At the very end of our target's chain sits a tryptophan, with a broad aromatic ring for a binder to close around. The target is a ubiquitin-like domain-containing protein from Eumetazoa, and the binder is a helical minibinder of 66 residues. Every structure and every change in binding here comes from computation, not measurement.

Here is the target: MSDRGVLTVRLVRSFEHRNFKPVVYKDVSLDQTVEEFVTFIKRDVSERAGLPPPFKKFDYDTLKIIHQPHGAKTNELVMSLEDDEQLILRNHCRLRTCGVANETELAFFRMEDYKRFKADPHTEW

And here is the starting design, our first lead: GEEEEAAEAARLAALSPEDRRAIRWGRRRARRIRARNGPSYDPLRGFTERELERVQEAINRLLDVQ

This is the structural model for those sequences.
Amino acid sequence: MSDRGVLTVRLVRSFEHRNFKPVVYKDVSLDQTVEEFVTFIKRDVSERAGLPPPFKKFDYDTLKIIHQPHGAKTNELVMSLEDDEQLILRNHCRLRTCGVANETELAFFRMEDYKRFKADPHTEW
Amino acid sequence: GEEEEAAEAARLAALSPEDRRAIRWGRRRARRIRARNGPSYDPLRGFTERELERVQEAINRLLDVQ
């Protein structure tokens, strides 16, 4: 396995409104720490052309590994509400050690929003 | 509260008539499905993929107005 990979990060502004957007990062070092990657994403997103302003200023703080079926890419976030201990990335951990590999998909969200959604998971269109 | 409702109304007013109709239709149908099937039922299961895509695009544009 290479020390670099392509990662998809799904920026989640809202679980209940299903409001999220994918960002693809190529040539990502899997030997960097989660904290280093989070810092990089936040800087990239704040400057990224094509993202609506609300996505650029949102206080994402947590990465979780997700598995997306091939056909559920645009308006569907298929993320287990279980296995947080294994799938939520810890800041001091290296991406590879946390289970991140080439073509891994991650959700990037605010933990408080996730906790609220887990307590009462439903759509609020 | 009242400030949040006014902000929502302003965001809706900024959308095209087509997007406003899609949101209203989607919310009304979701409400009816939930009422028929119970509060724990995911009402989006009652939509086709095309219907979900159309309503979700309009909802996302609503939330992008800020």
């Amino acid at each position: 396995m290479s020390d670099r990979g392509v990662l998809t990060v799904r920026l989640v502004r809202s679980f209940e409104h299903r409001n999220f957007k994918p960002v693809v990062y190529k040539d990502v070092s899997l030997d960097q720490t989660v904290e280093e990657f989070v810092t990089f994403i936040k800087r990239d997103v704040s400057e990224r052309a094509g993202l609506p302003p609300p996505f650029k200023k949102f206080d994402y703080d947590t990465l979780k590994i997700i598995h997306q079926p091939h056909g559920a890419k645009t308006n569907e976030l298929v993320m287990s509400l279980e296995d947080d201990e294994q799938l939520i990335l810890r800041n001091h951990c290296r991406l590879r050690t946390c289970g991140v590999a080439n073509e891994t998909e991650l959700a990037f969200f605010r933990m408080e929003d996730y906790k609220r959604f887990k307590a009462d998971p439903h759509t609020e269109w | 509260g009242e400030e949040e409702e006014a902000a929502e109304a302003a965001r809706l007013a900024a959308l095209s008539p087509e997007d406003r109709r899609a949101i209203r239709w989607g919310r009304r149908r979701a409400r009816r499905i939930r009422a028929r099937n119970g509060p724990s039922y995911d009402p989006l299961r009652g939509f086709t993929e095309r219907e979900l895509e159309r309503v979700q695009e309009a909802i996302n544009r609503l939330l992008d107005v800020q």

That tryptophan is Trp125, and the binder surrounds it with Arg27, Leu44, Phe47, Leu52, Val55 and Ile59. Farther along, the binder's third helix meets the target's His17, Arg18, Asn19 and Pro52.

## Binder positions 52 and 64

We begin with L52R and D64E, and predicted affinity decreases sharply. In the current lead, Leu52 rests against target Trp125, and Asp64 against target Pro52. The variant has no reliable pose, but a charge among the nonpolar groups around the ring is a plausible cost.

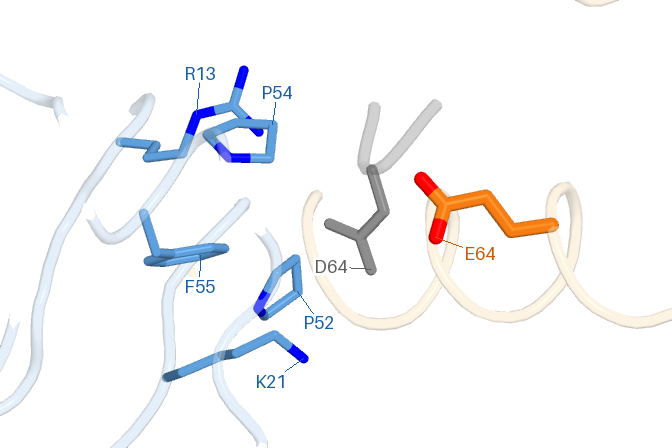
D64E laid onto the lead's pose, with the old side chain gray, the new one orange, and target residues, including Pro52 and Pro54, blue. Here and below, any dashes link polar atoms that lie close in one sampled model; the description keeps to bonds found in a majority of the models.

## Binder positions 26 and 64

Pairing G26F with D64K gives a far poorer predicted binder. Gly26, in the second helix, only grazes target Trp125, so there may be no room for phenylalanine. The lysine also reverses a charge beside target Pro52, and either edit could be responsible.

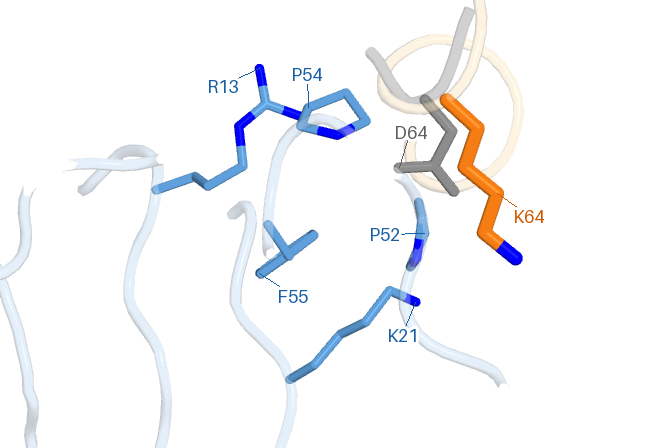
D64K laid onto the lead's pose, with target Arg13, Lys21 and Pro52.

## Binder positions 44 and 63

With L44N and L63Q, the variant is far inferior by the score. The binder's loop residue Leu44 touches target Arg18, Thr123 and Trp125, while its Leu63 lies against target His17 and Asn19. The new contacts are uncertain, but polar amides probably replace that packing poorly.

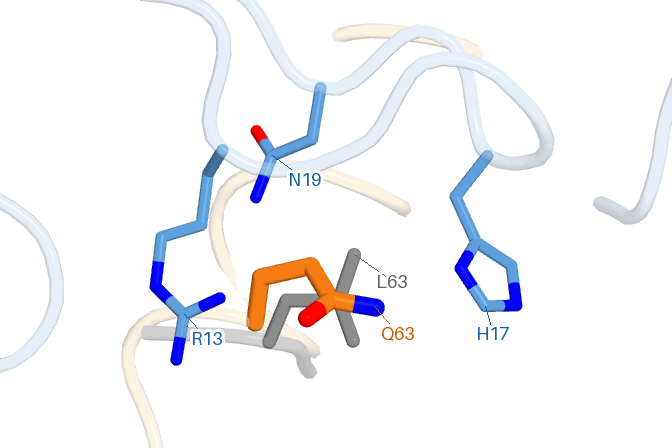
L63Q with target Arg13, His17 and Asn19.

## Binder positions 55 and 63

Next come V55L and L63G, and predicted affinity decreases. Leucine adds bulk where Val55 meets target Trp125, and glycine removes the side chain that reaches target His17 and Asn19. Either might hurt, though the variant cannot be placed with confidence.

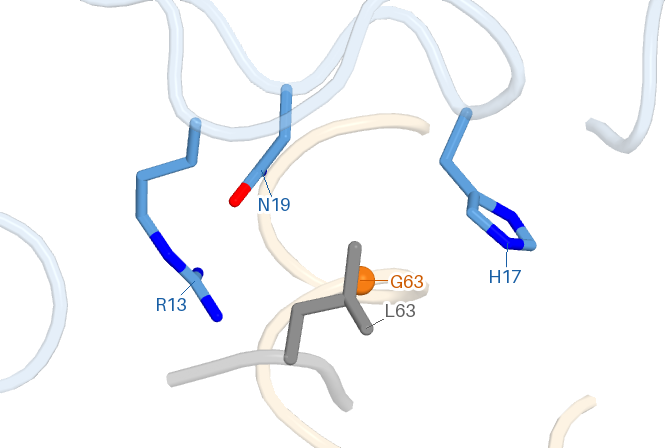
L63G with target Arg13, His17 and Asn19.

## Binder positions 47 and 63

F47Y together with L63Q makes a poorer predicted binder, with an uncertain pose. Phe47 reaches from the binder's loop to target Trp125, and tyrosine adds a hydroxyl there. Both edits bring polar groups into packing positions, where shedding water may be costly.

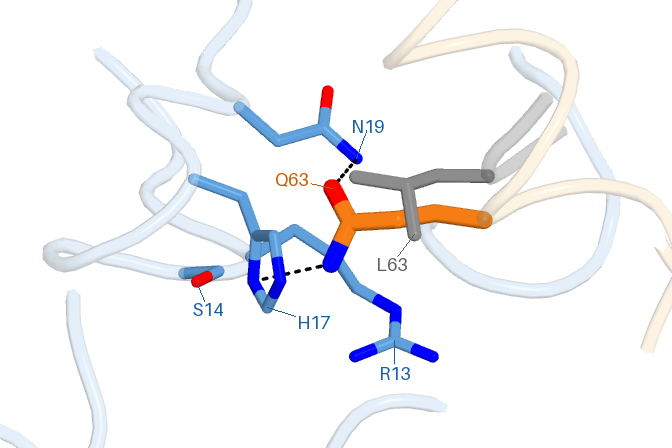
L63Q with target Arg13, Ser14, His17 and Asn19.

## Binder positions 52 and 55

Now take L52Q and V55I: predicted affinity decreases steeply. Both original side chains touch target Trp125 from the third helix. No dependable pose emerges, but as with L52R, we may suspect the loss of a nonpolar leucine.

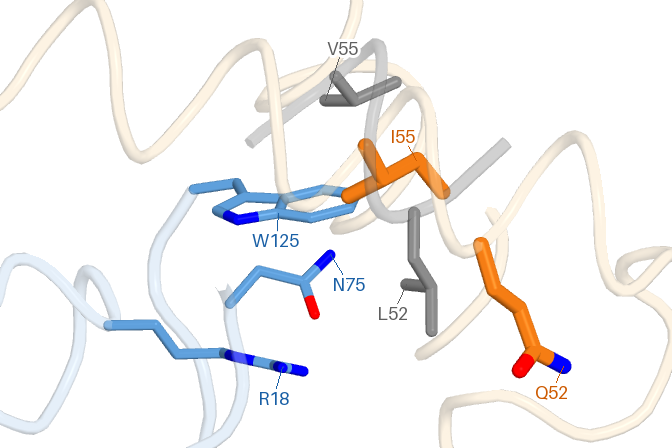
L52Q and V55I laid onto the lead's pose, with target Arg18, Asn75 and Trp125.

## Binder positions 55 and 59

The variant carrying V55L and I59F is inferior by the score, so the starting design remains the current lead. Two neighbours of target Trp125 grow at once. They may crowd the ring, although the pose is too uncertain to show it.

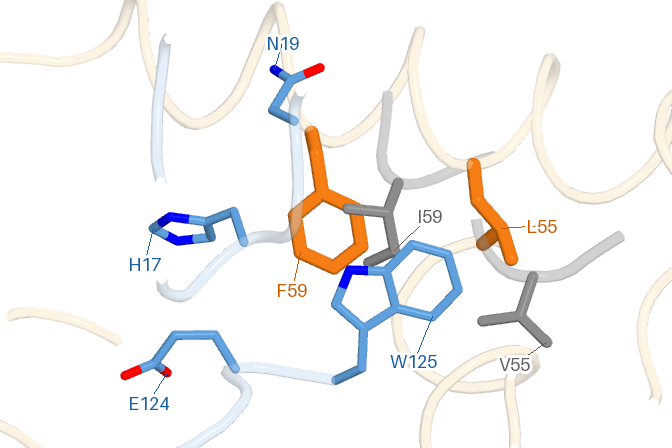
V55L and I59F with target His17, Asn19, Glu124 and Trp125.

## Binder positions 60 and 63

With N60D and L63M, predicted affinity increases, and we keep both edits. Asp60 retains the hydrogen bond to target Asn19, adds a salt bridge to target Lys21 and touches target Pro52. Flexible Met63 stays on the target's His17 and trades its Asn19 for Arg13 and Pro54.

The whole binder shifts, too. Its Arg27 exchanges a hydrogen bond to the backbone of target Trp125 for a salt bridge with target Glu124, and its Ala30 reaches the tryptophan. Charge pairing probably helps, but we cannot credit either edit alone.

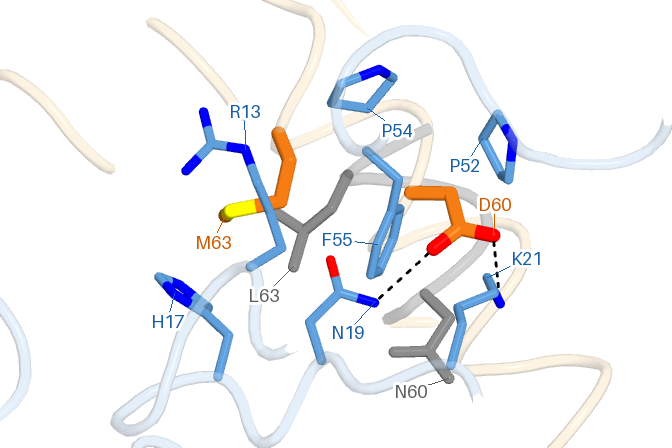
N60D and L63M with target Arg13, His17, Asn19, Lys21, Pro52 and Pro54.

## Binder positions 46 and 59

Adding G46K and I59F gives a better predicted binder, which becomes the current lead. Loop position 46 has no lasting target contact before or after. Where Ile59 touches target Asn19 and Trp125, the broader Phe59 spans target His17, Glu124 and Trp125. Elsewhere, the backbone of binder Arg45 gains a hydrogen bond to target Lys73, while binder Met63 leaves target His17.

Why does I59F fare differently this time? Perhaps the ring fits beside the smaller Val55 or suits the shifted pose, or perhaps Lys46 helps indirectly.

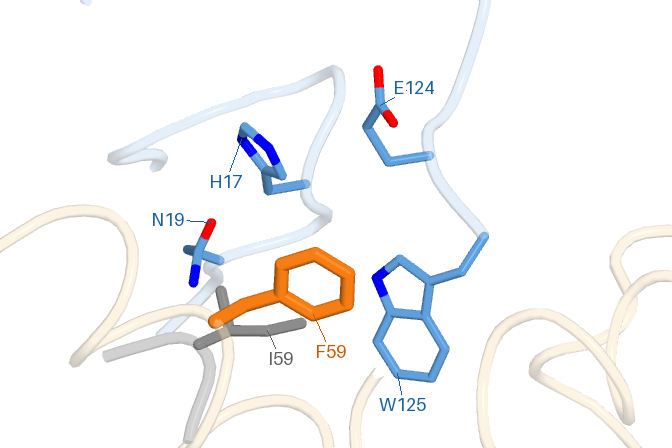
I59F with target His17, Asn19, Glu124 and Trp125.

## Binder positions 60 and 63 again

D60F with M63A is far inferior by the score. Phe60 lies against target Asn19, Pro52, Pro54 and Phe55, but gives up the aspartate's charge and its hydrogen bond to Asn19. Ala63 touches only target His17, where methionine reaches target Arg13, Ser14 and Asn19. The added aromatic packing apparently cannot repay those losses.

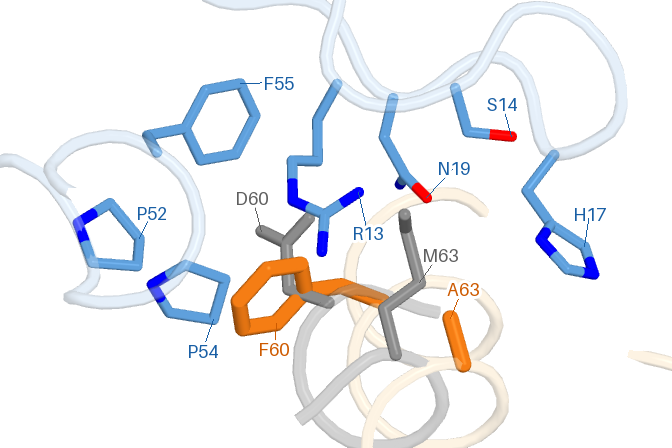
D60F and M63A with target His17, Asn19, Pro52, Pro54 and Phe55.

## Binder position 49

Here is a single edit, E49D, and predicted affinity decreases greatly. From the third helix, Glu49 lies along target Lys73 and hydrogen-bonds to both the backbone and side chain of target Thr74. Aspartate, one carbon shorter, merely brushes Lys73. The charge is unchanged, so reach seems to be what matters.

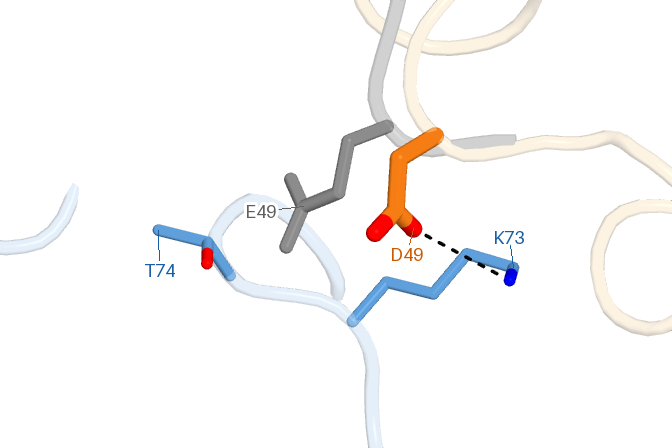
E49D with target Lys73 and Thr74.

## Binder positions 30 and 56

A30Y and Q56D yield a much poorer predicted binder, with no trustworthy pose. Tyrosine may be too large where Ala30 meets target Trp125. Gln56 hydrogen-bonds to target Asn75 and the backbone of target Arg18, a bridge that a shorter side chain with no donor group is unlikely to keep.

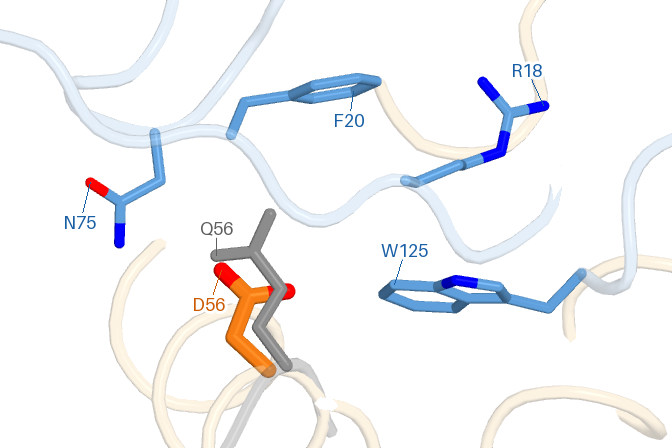
Q56D laid onto the lead's pose, with target Arg18, Asn75 and Trp125.

## Binder positions 26 and 47

After G26I and F47V, predicted affinity decreases sharply, and the contacts become unclear. Phe47 touches target Trp125 while its backbone hydrogen-bonds to target Lys73. Valine may leave a gap beside the tryptophan, and isoleucine may intrude where glycine leaves room.

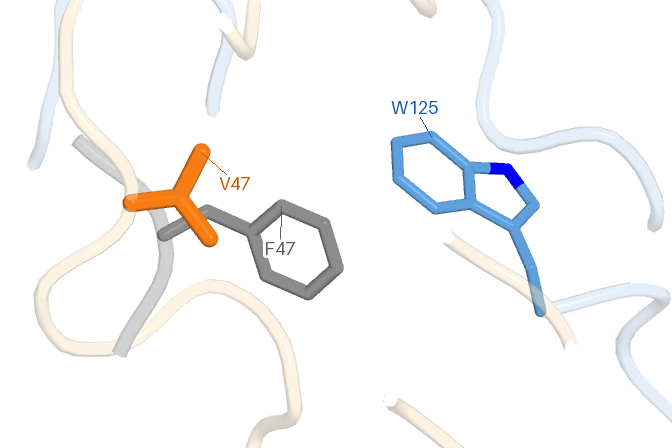
F47V laid onto the lead's pose, with target Trp125.

## Binder positions 56 and 60

Combining Q56F and D60E leaves the variant far inferior by the score, its placement unresolved. Phenylalanine cannot make the glutamine's side-chain hydrogen bonds, and the longer glutamate may overshoot target Asn19.

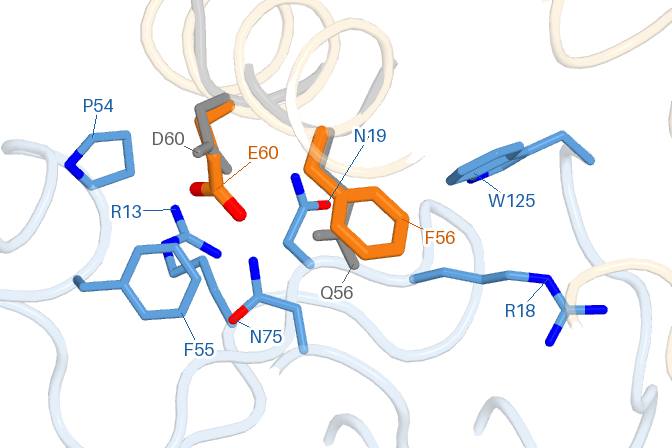
Q56F and D60E laid onto the lead's pose, with target Arg18, Asn19, Asn75 and Trp125.

## Binder position 53

E53A alone is superior by the score, and we carry it forward. Glu53, on the third helix, scarcely meets target Asn75, and alanine has no steady partner. The backbone of binder Phe59 gains a hydrogen bond to target Asn19, while binder Met63 leaves target Ser14 and Asn19. These contacts do not clearly explain the gain.

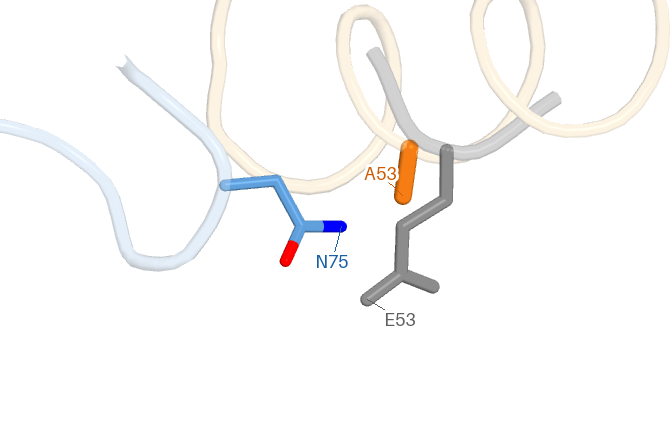
E53A with target Asn75.

## Binder positions 27 and 47

R27K with F47Y produces a far poorer predicted binder, without a reliable pose. Arg27 holds target Glu124 through a salt bridge and a hydrogen bond to its backbone, and lysine may not manage both. Tyrosine again brings a hydroxyl near target Trp125, so the blame cannot be divided.

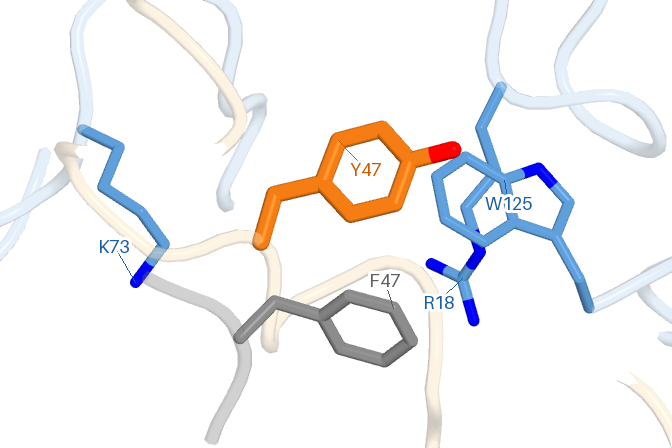
F47Y laid onto the lead's pose, with target Arg18, Lys73 and Trp125.

## What the target asks for

The best design carries G46K, E53A, I59F, N60D and L63M. It is a far better predicted binder than the start, and its interface is modelled with confidence.

Here is its sequence: GEEEEAAEAARLAALSPEDRRAIRWGRRRARRIRARNGPSYDPLRKFTERELARVQEAFDRLMDVQ

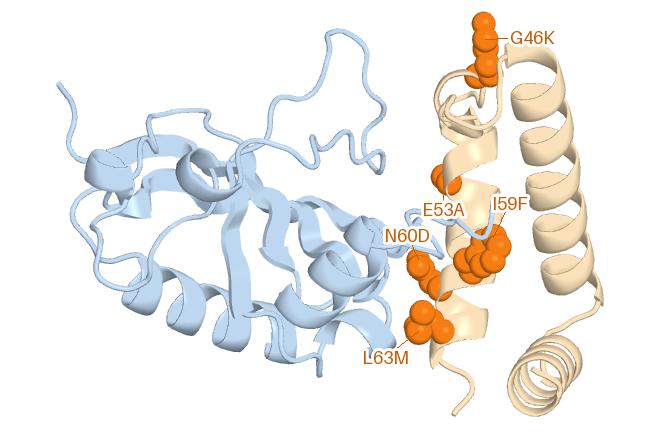
The final complex, with the target pale blue, the binder pale orange, and side chains that differ from the start as orange spheres.

The predictions favor a snug, nonpolar pocket for target Trp125, built from the binder's Ala30, Leu44, Phe47, Leu52, Val55 and Phe59. Around it, they favor polar side chains with the reach to meet their partners: Arg27 for target Glu124, Glu49 for target Thr74, Gln56 for target Arg18 and Asn75, and Asp60 for target Asn19 and Lys21. They also favor a long, flexible nonpolar residue at binder position 63, and alanine over glutamate at 53.

They argue against shortening the binder's Glu49. More tentatively, since these edits come in pairs, they argue against making the pocket polar, adding bulk at binder positions 26, 30 or 55, and trading the hydrogen bonds at 56 and 60 for aromatic rings.